Student: The target is NsrR, a bacterial helix-turn-helix transcriptional repressor. Where does the 84-residue minibinder sit on it? These are the sequences.

Target: MQLTSFTDYGLRALIYMASLPAERMTSISEVTEVYGLSRNHMVKIINQLSHTGFVTTVRGKNGGIRLGKPASTIRLGDVVRALEPLSLVNCTSDFCHITPACRLKSVLQQAVQNFLKELDNYTLADMVEDNSQLYRLLLVK

Starting binder: GARERERRRLERRLRYLLRRSKEMPGEFAELLREVEEELRKAKGGKERAKLEDKRELIWGIQLREKRSFKRRIAETRRALRALA

The predicted pose of the binder on its target:
């Protein structure tokens, strides 16, 4: 199972921003350079993160983008809920009244909630705190 | 019981935090040495400016991590005293 690239890159962008000192603004260009990503793709991701409050944009000469709230308050599950389509099966056909299909949807929905509940135990701060290997990869390499 | 399990958990956490707080400065020193080596090799002013920015970022991150360890150690000690 794999998150969409939209969610994956969104998490990566947030992790990069969380790794920076609180006052240090970044930019879409800097984030794309760090990860080797498409600028157009990153623009769409940053727009969505801004709409959900995870990112704030600041205009002006010293402006840019930064986390919209403290990294310690951003739970991984909340980011995934905001970015990832979480339906595992299409149960919208005429056979939705068929008992086996309805039961499968219910079981898979519960599995998704358990996945999110596990992610709710972690914040962005948890991803970057005391993680010198990450800082090495993001800042030196 | 529950109180003793919590005390042992907090004691483990405190030992971990104290150890990491002592080890972390050396890890950041290694990162800084790598950036200084690249600065020594750099030829252009633009390349040097990027590396100097990275050095400043590493200093800022080290300061933030130092403050975080100090805070977490103090919180863990307070929690242990509350169980005494």
């Amino acid at each position: 199972m794999q998150l969409t690239s939209f969610t994956d890159y969104g998490l990566r962008a947030l992790i990069y921003m969380a790794s920076l000192p609180a006052e240090r603004m970044t930019s879409i260009s800097e984030v794309t350079e760090v990860y080797g990503l498409s600028r157009n793709h990153m623009v769409k991701i940053i727009n969505q993160l801004s709409h959900t409050g995870f990112v704030t944009t600041v205009r002006g000469k010293n402006g840019g983008i930064r986390l919209g709230k403290p990294a310690s308050t951003i739970r991984l599950g909340d980011v995934v809920r905001a970015l990832e389509p979480l339906s595992l099966v299409n149960c919208t056909s005429d056979f939705c009244h068929i008992t086996p299909a309805c039961r499968l949807k219910s079981v898979l929905q519960q599995a998704v909630q358990n996945f999110l509940k596990e992610l709710d135990n972690y914040t962005l701060a948890d991803m970057v705190e005391d993680n010198s290997q990450l800082y090495r990869l993001l800042l030196v390499k | 019981g529950a109180r003793e399990r919590e005390r042992r958990r907090l004691e483990r956490r405190l030992r971990y935090l104290l150890r990491r707080s002592k080890e972390m400065p050396g890890e950041f020193a290694e990162l800084l040495r790598e950036v200084e080596e690249e600065l020594r090799k750099a030829k252009g002013g633009k390349e040097r400016a990027k590396l100097e920015d990275k050095r400043e970022l590493i200093w800022g991150i080290q300061l933030r991590e130092k403050r975080s360890f100090k805070r977490r150690i103090a919180e863990t000690r307070r929690a242990l005293r509350a169980l005494a």

Tutor: Two binder helices lie against a site of helices and loops, formed mainly by target residues A18 to E33 and V128 to V140. Every structure and binding effect here is predicted from computer models, and none is measured.

Student: Take the starting binder as the baseline. In the first step, does R to Y at position 20 strengthen binding?

Tutor: No, predicted binding gets much weaker. R20, on the binder's first helix, forms a salt bridge with target D130. Tyrosine has no positive charge to offer that carboxylate, which may be why the variant cannot be placed reliably on the target.

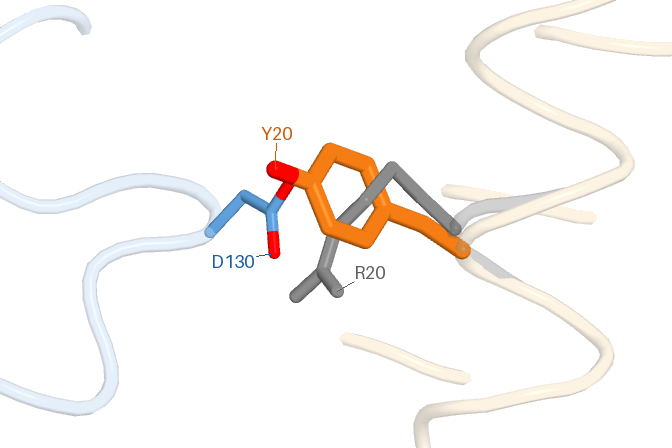
R to Y at position 20, overlaid on the baseline's pose, with the old side chain gray, the new one orange and target D130 blue. These views use one predicted model apiece and draw its polar contacts as dashes; the text counts only contacts that most of the models share.

Student: Is R to Q at position 64 an upgrade or a downgrade?

Tutor: A large predicted downgrade. R64, on the binder's second helix, hydrogen-bonds to the target backbone at A18, S19 and L20, and to target Y135. With glutamine, no dependable binding arrangement emerges. It can donate hydrogen bonds, but probably lacks the reach to span these partners.

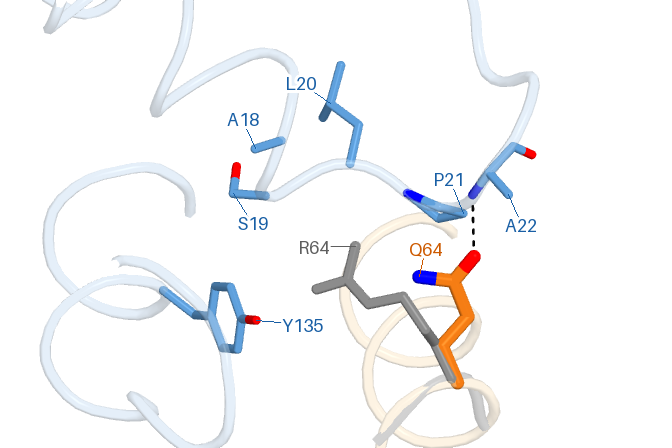
R to Q at position 64, near target A18, S19, L20 and Y135.

Student: With E to I at position 65, does the binder hold more tightly or more loosely?

Tutor: Far more loosely, in the prediction. Binder E65, on the second helix, rests against target E129 and Y135 and hydrogen-bonds to Y135 and the D130 backbone, despite lying near D130's negative charge. Isoleucine's side chain cannot make those bonds, and the variant's placement is uncertain.

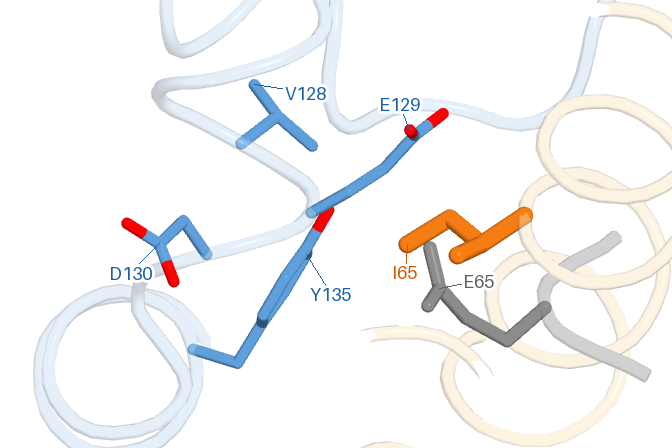
E to I at position 65, near target E129, D130 and Y135.

Student: Suppose R to S at position 64 were present. Would this be a poorer binder?

Tutor: Yes, a much poorer one is predicted, with no trustworthy bound structure. Serine is shorter still than glutamine, so polarity alone seems unable to replace arginine's link between the target backbone and target Y135.

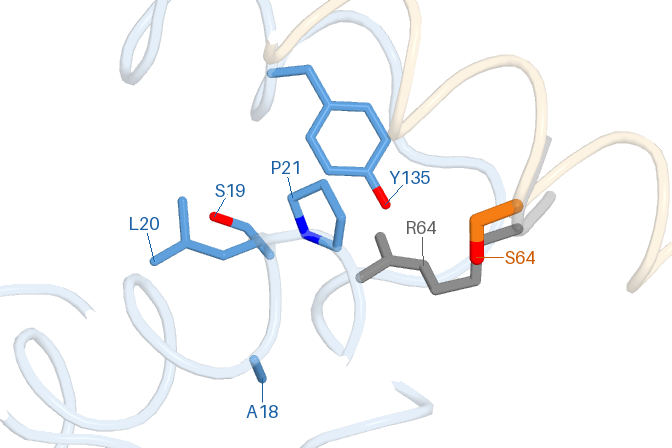
R to S at position 64, near target A18, S19, L20 and Y135.

Student: Does L to I at position 57 strengthen binding?

Tutor: Yes, predicted binding strengthens greatly, and this variant becomes the baseline. At this second-helix position, both side chains nestle against target L20, P21, R24 and L139. Isoleucine branches closer to the backbone and may fit better, but the unchanged partners do not explain the gain.

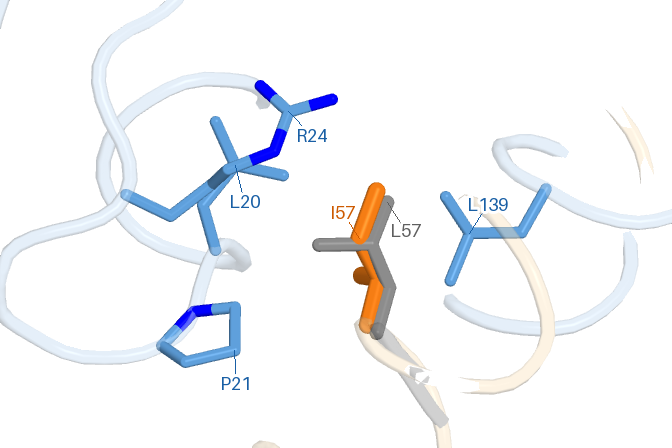
L to I at position 57, among target L20, P21, R24 and L139.

Student: Is L to Y at position 31 an upgrade or a downgrade on that baseline?

Tutor: A predicted downgrade, so leucine stays. Binder L31, on the first helix, leans on target R136. Tyrosine keeps that contact, reaches target Y135 and V140, and hydrogen-bonds to the target's S132 backbone. Binder Y16, R20 and I61 also gain contacts, while binder E27 stops packing against S132. The bulky ring may shift the fit unfavorably, though the contacts alone do not show why.

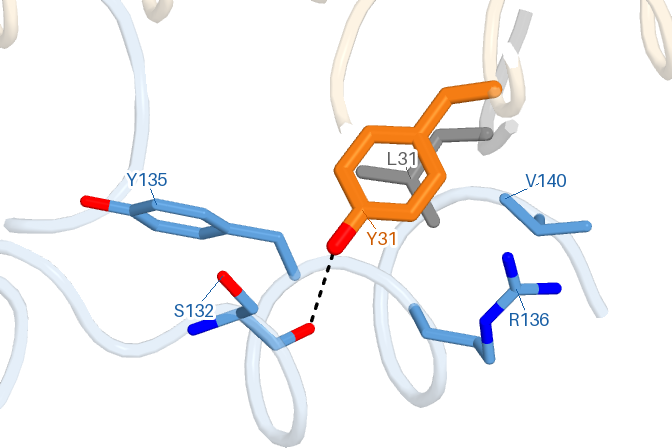
L to Y at position 31, near target S132, Y135, R136 and V140.

Student: Does I to T at position 57 make binding tighter or looser?

Tutor: Neither; it is predicted to bind about as well, and the baseline keeps isoleucine. Threonine still touches target P21 and L139, loses L20, and swaps packing against R24 for a hydrogen bond to it. That bond plausibly offsets the lost nonpolar contact.

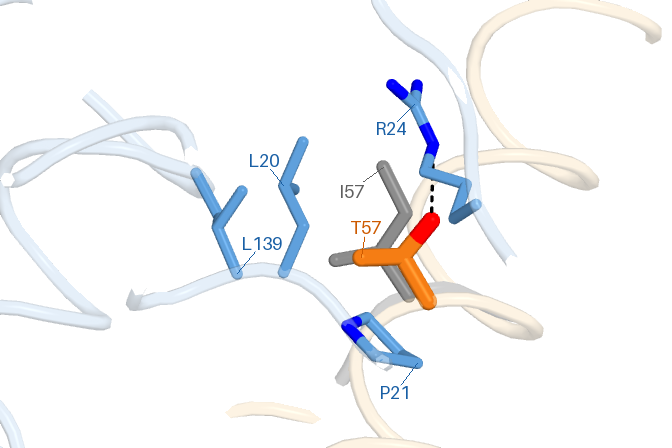
I to T at position 57, among target L20, P21, R24 and L139.

Student: Suppose the next step is R to L at position 64. Would binding suffer?

Tutor: Yes, severely, by the prediction. Leucine's side chain has no donors for the target's backbone carbonyls around S19, and the variant finds no convincing place on the target.

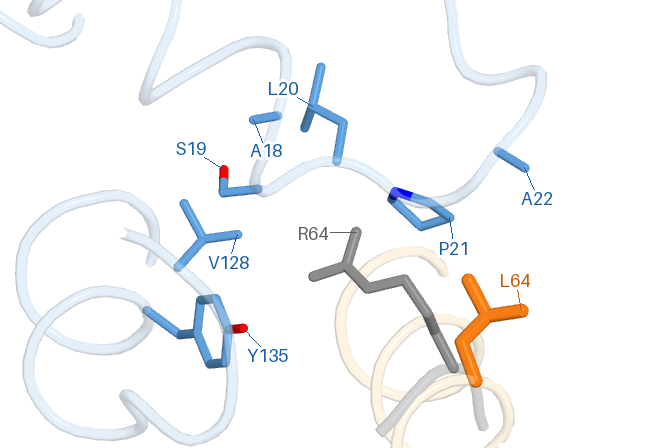
R to L at position 64, overlaid on the baseline's pose near target A18, S19, L20 and Y135.

Student: Does E to Q at position 38 strengthen binding?

Tutor: Yes, predicted binding strengthens, and the edit joins the baseline. Binder E38, on the first helix, has no lasting contact with the target, whereas glutamine hydrogen-bonds to the backbone of target V140. An amide can donate a hydrogen bond where a carboxylate cannot, which may account for the gain even as binder I57 loses touch with target P21.

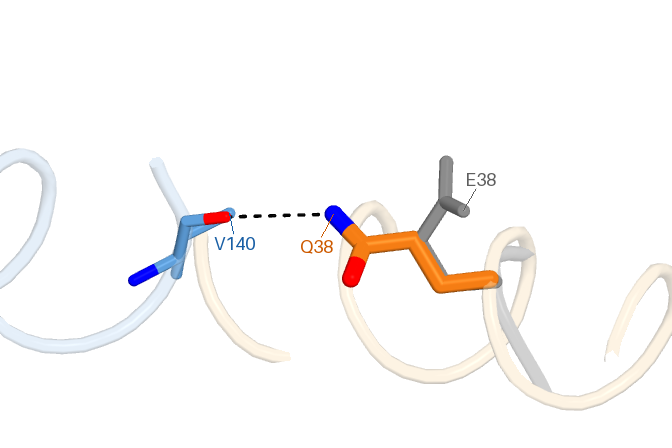
E to Q at position 38, beside target V140.

Student: Is R to A at position 64 an upgrade or a downgrade?

Tutor: A steep downgrade in predicted binding. Arginine's bonds to target A18, S19, L20 and Y135 disappear, and alanine's methyl group makes no consistent contact in their place.

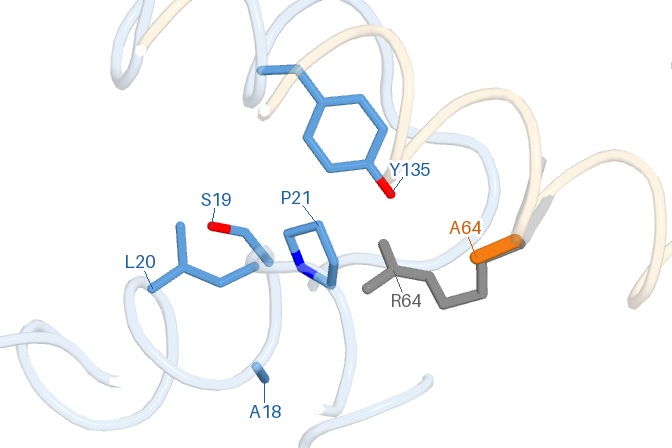
R to A at position 64, near target A18, S19, L20 and Y135.

Student: With I to K at position 61, is binding tighter or looser than the baseline's?

Tutor: Much looser, as modelled. Binder I61, on the second helix, sits against target S19, P21 and Y135, and lysine loses P21. One helical turn away, binder R64 also loses its bonds to the target backbone. A second positive charge may displace that arginine, and added packing from binder V35 and I57 does not make up for it.

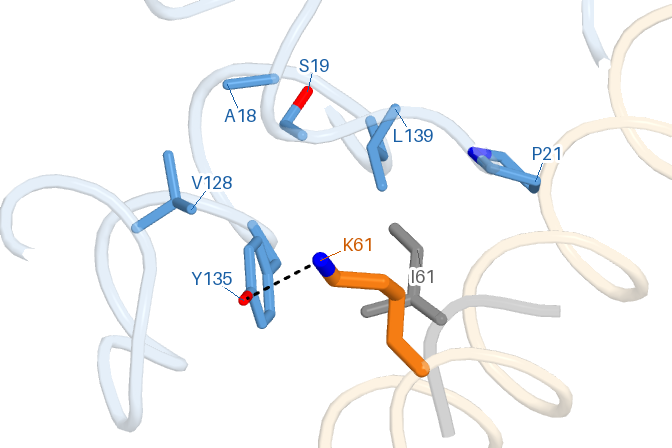
I to K at position 61, near target S19, P21 and Y135.

Student: Suppose E to Y at position 65 were present. Would the binder be poorer?

Tutor: Yes, it is expected to be far poorer. Tyrosine keeps hydrogen bonds to target Y135 and the D130 backbone, and adds the V128 backbone. However, binder R20 loses its salt bridge to target D130, which pairs with binder R72 instead, and binder R64 lets go of target A18. The ring seems to make its contacts at its neighbors' expense.

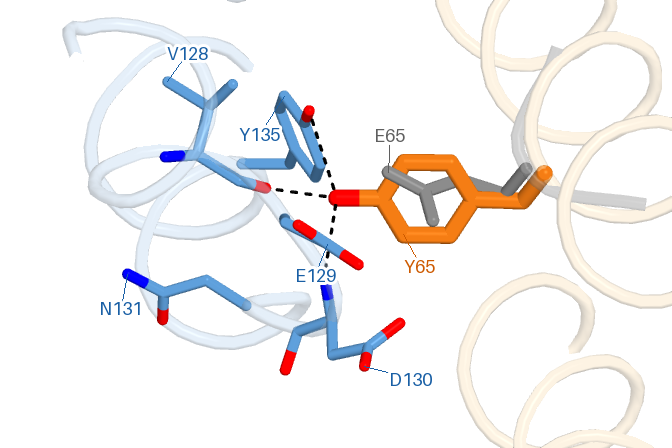
E to Y at position 65, near target V128, D130 and Y135.

Student: Does R to Y at position 64 strengthen binding?

Tutor: No, computed binding is far weaker, and the complex has no reliable arrangement. Tyrosine is large, but a rigid ring tipped with a hydroxyl probably cannot imitate arginine's charged fan of hydrogen-bond donors.

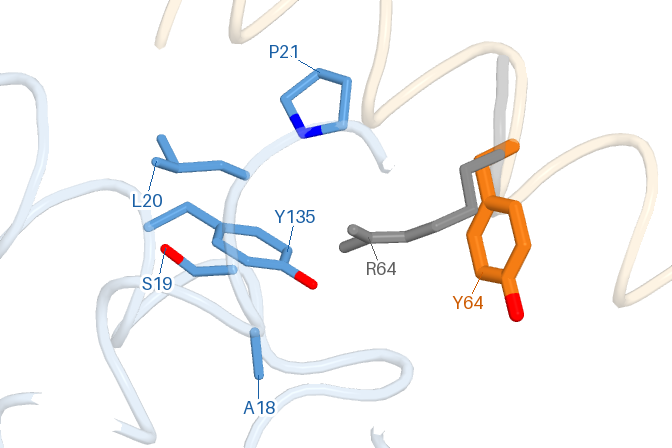
R to Y at position 64, near target A18, S19, L20 and Y135.

Student: Is E to M at position 27 an upgrade or a downgrade?

Tutor: A predicted downgrade. Binder E27, on the first helix, touches target S132 and hydrogen-bonds to it, while lying near the like charge of target D130. Methionine keeps only the packing, suggesting that the hydrogen bond is worth more than relief from the repulsion.

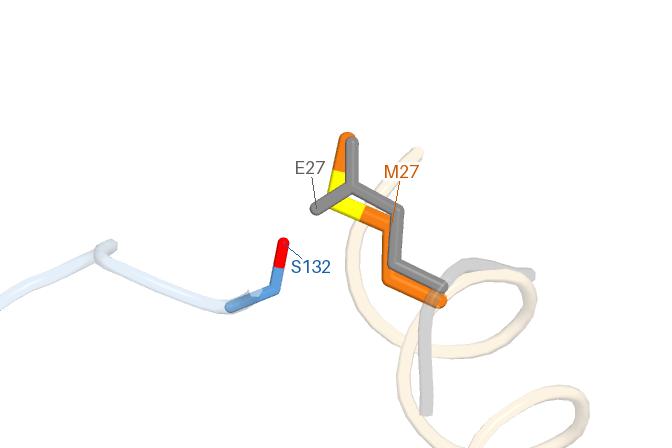
E to M at position 27, beside target S132.

Student: Does F to L at position 28 give a tighter or a looser hold?

Tutor: A tighter one is predicted, and the edit is carried into the baseline. Either side chain meets target Y135 from the first helix. With leucine, binder M24 also settles against target D130, S132 and Y135, and binder E27 is no longer close to D130's charge, although binder I61 loses target P21. The smaller residue may let the helix seat more snugly.

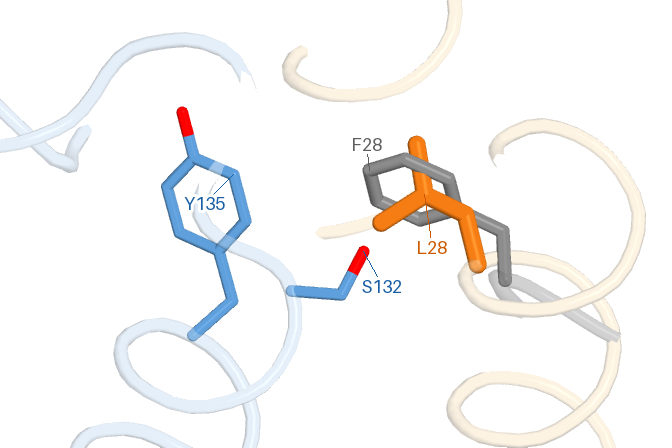
F to L at position 28, near target S132 and Y135.

Student: Suppose that baseline had E to L at position 65. Would it bind more poorly?

Tutor: Yes, far more poorly in the prediction. Leucine touches target Y135 but gives up glutamate's hydrogen bonds and its contact with target E129. As with tyrosine, target D130's salt bridge passes from binder R20 to binder R72. Glutamate may therefore help position this target loop against the binder.

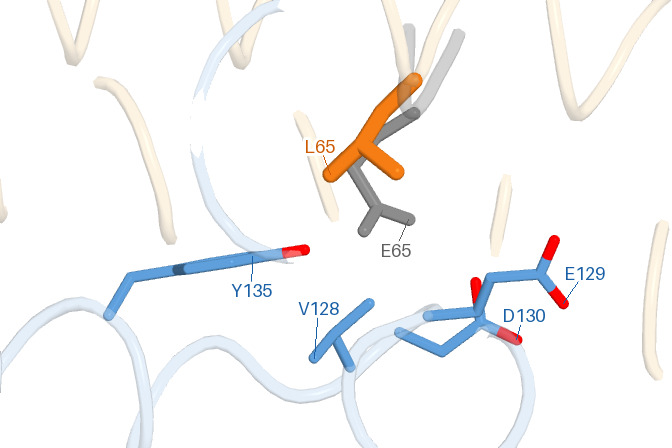
E to L at position 65, near target E129, D130 and Y135.

Student: Does L to I at position 39 strengthen binding?

Tutor: No, predicted binding stays about the same, and leucine remains. Neither residue at this first-helix position keeps contact with the target, consistent with so mild a swap having little effect.

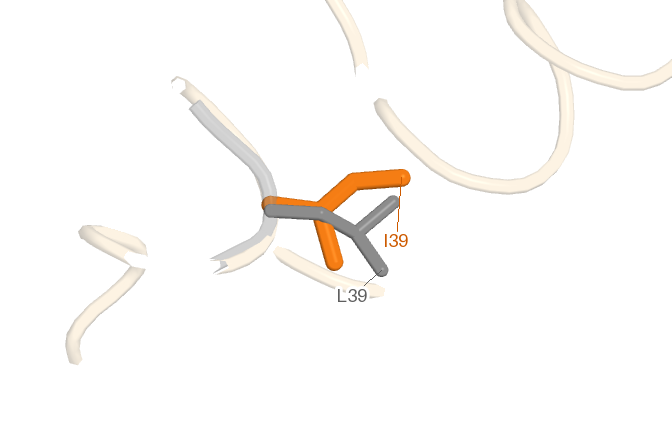
L to I at position 39, with no target residue close enough to draw.

Student: Is R to N at position 20 an upgrade or a downgrade?

Tutor: A large downgrade, as computed. Arginine lies against target D130 and pairs with its charge, while the short, neutral asparagine has no regular partner. Binder E65 also loses contact with target E129 and comes near D130's like charge. Binder R72 picks up a salt bridge to D130, apparently an inadequate substitute.

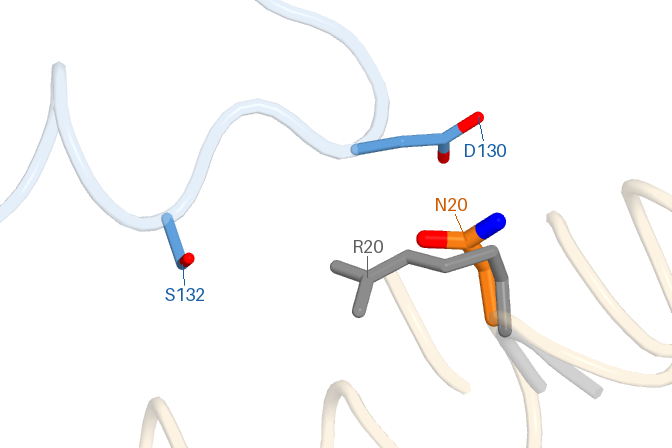
R to N at position 20, near target D130 and S132.

Student: With I to Y at position 61, does the binder hold more tightly or more loosely?

Tutor: More loosely, by the prediction, so isoleucine stays. Tyrosine keeps contact with target Y135 and adds target L139, which binder L31 and I58 now touch too. Meanwhile, binder M24 loses target Y135 and binder E34 loses target V140. Making room for the ring may disturb the first helix's fit.

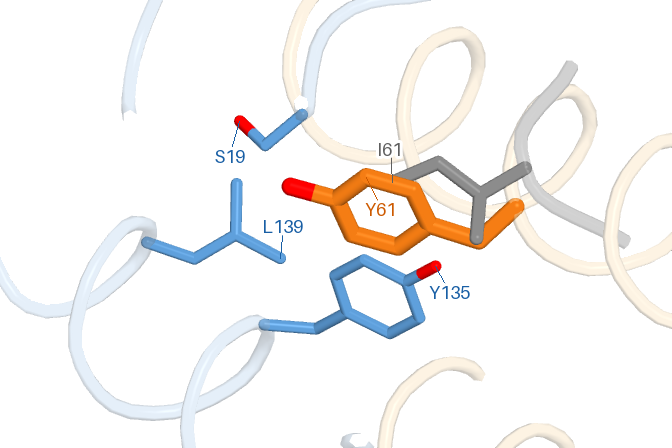
I to Y at position 61, near target S19, Y135 and L139.

Student: Which design comes out best overall?

Tutor: The one combining L to I at position 57, E to Q at position 38 and F to L at position 28. Its predicted binding is far better than the starting binder's, and its interface is modelled with confidence.

Final binder: GARERERRRLERRLRYLLRRSKEMPGELAELLREVEEQLRKAKGGKERAKLEDKREIIWGIQLREKRSFKRRIAETRRALRALA

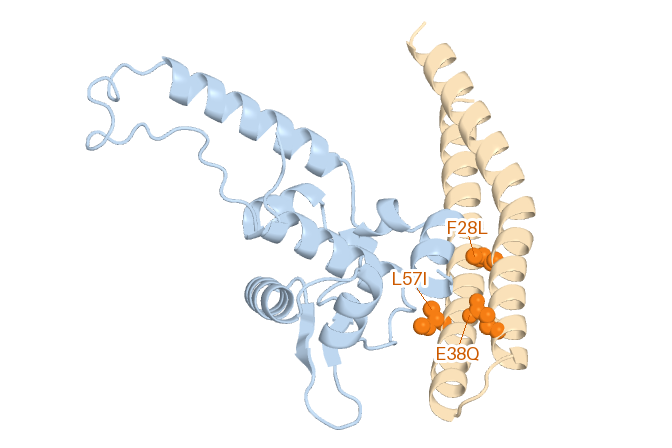
The final complex, with the target pale blue, the binder pale orange and the side chains that differ from the start as orange spheres.

Student: What does this target want from a binder?

Tutor: The predictions favor specific polar anchors on the binder: R64 to donate hydrogen bonds to the target backbone from A18 to L20, R20 to pair with target D130, and E65 to bond with target Y135 and the D130 backbone. Every replacement tried at these positions is predicted to bind far worse. Binder E27 appears to support them through target S132.

Around target Y135 and L139, they favor medium-sized aliphatic residues: binder L28, L31, I57 and I61, with threonine tolerated at 57. Glutamine is preferred to glutamate at binder position 38, though its bond to target V140 does not persist in the final model.

They argue against tyrosine at binder positions 31, 61 and 65, lysine at 61, and trading a hydrogen-bonding glutamate for a nonpolar residue merely because a like charge is nearby. A side chain that gains contacts can still lower predicted binding, so judge each edit by what its neighbors lose as well.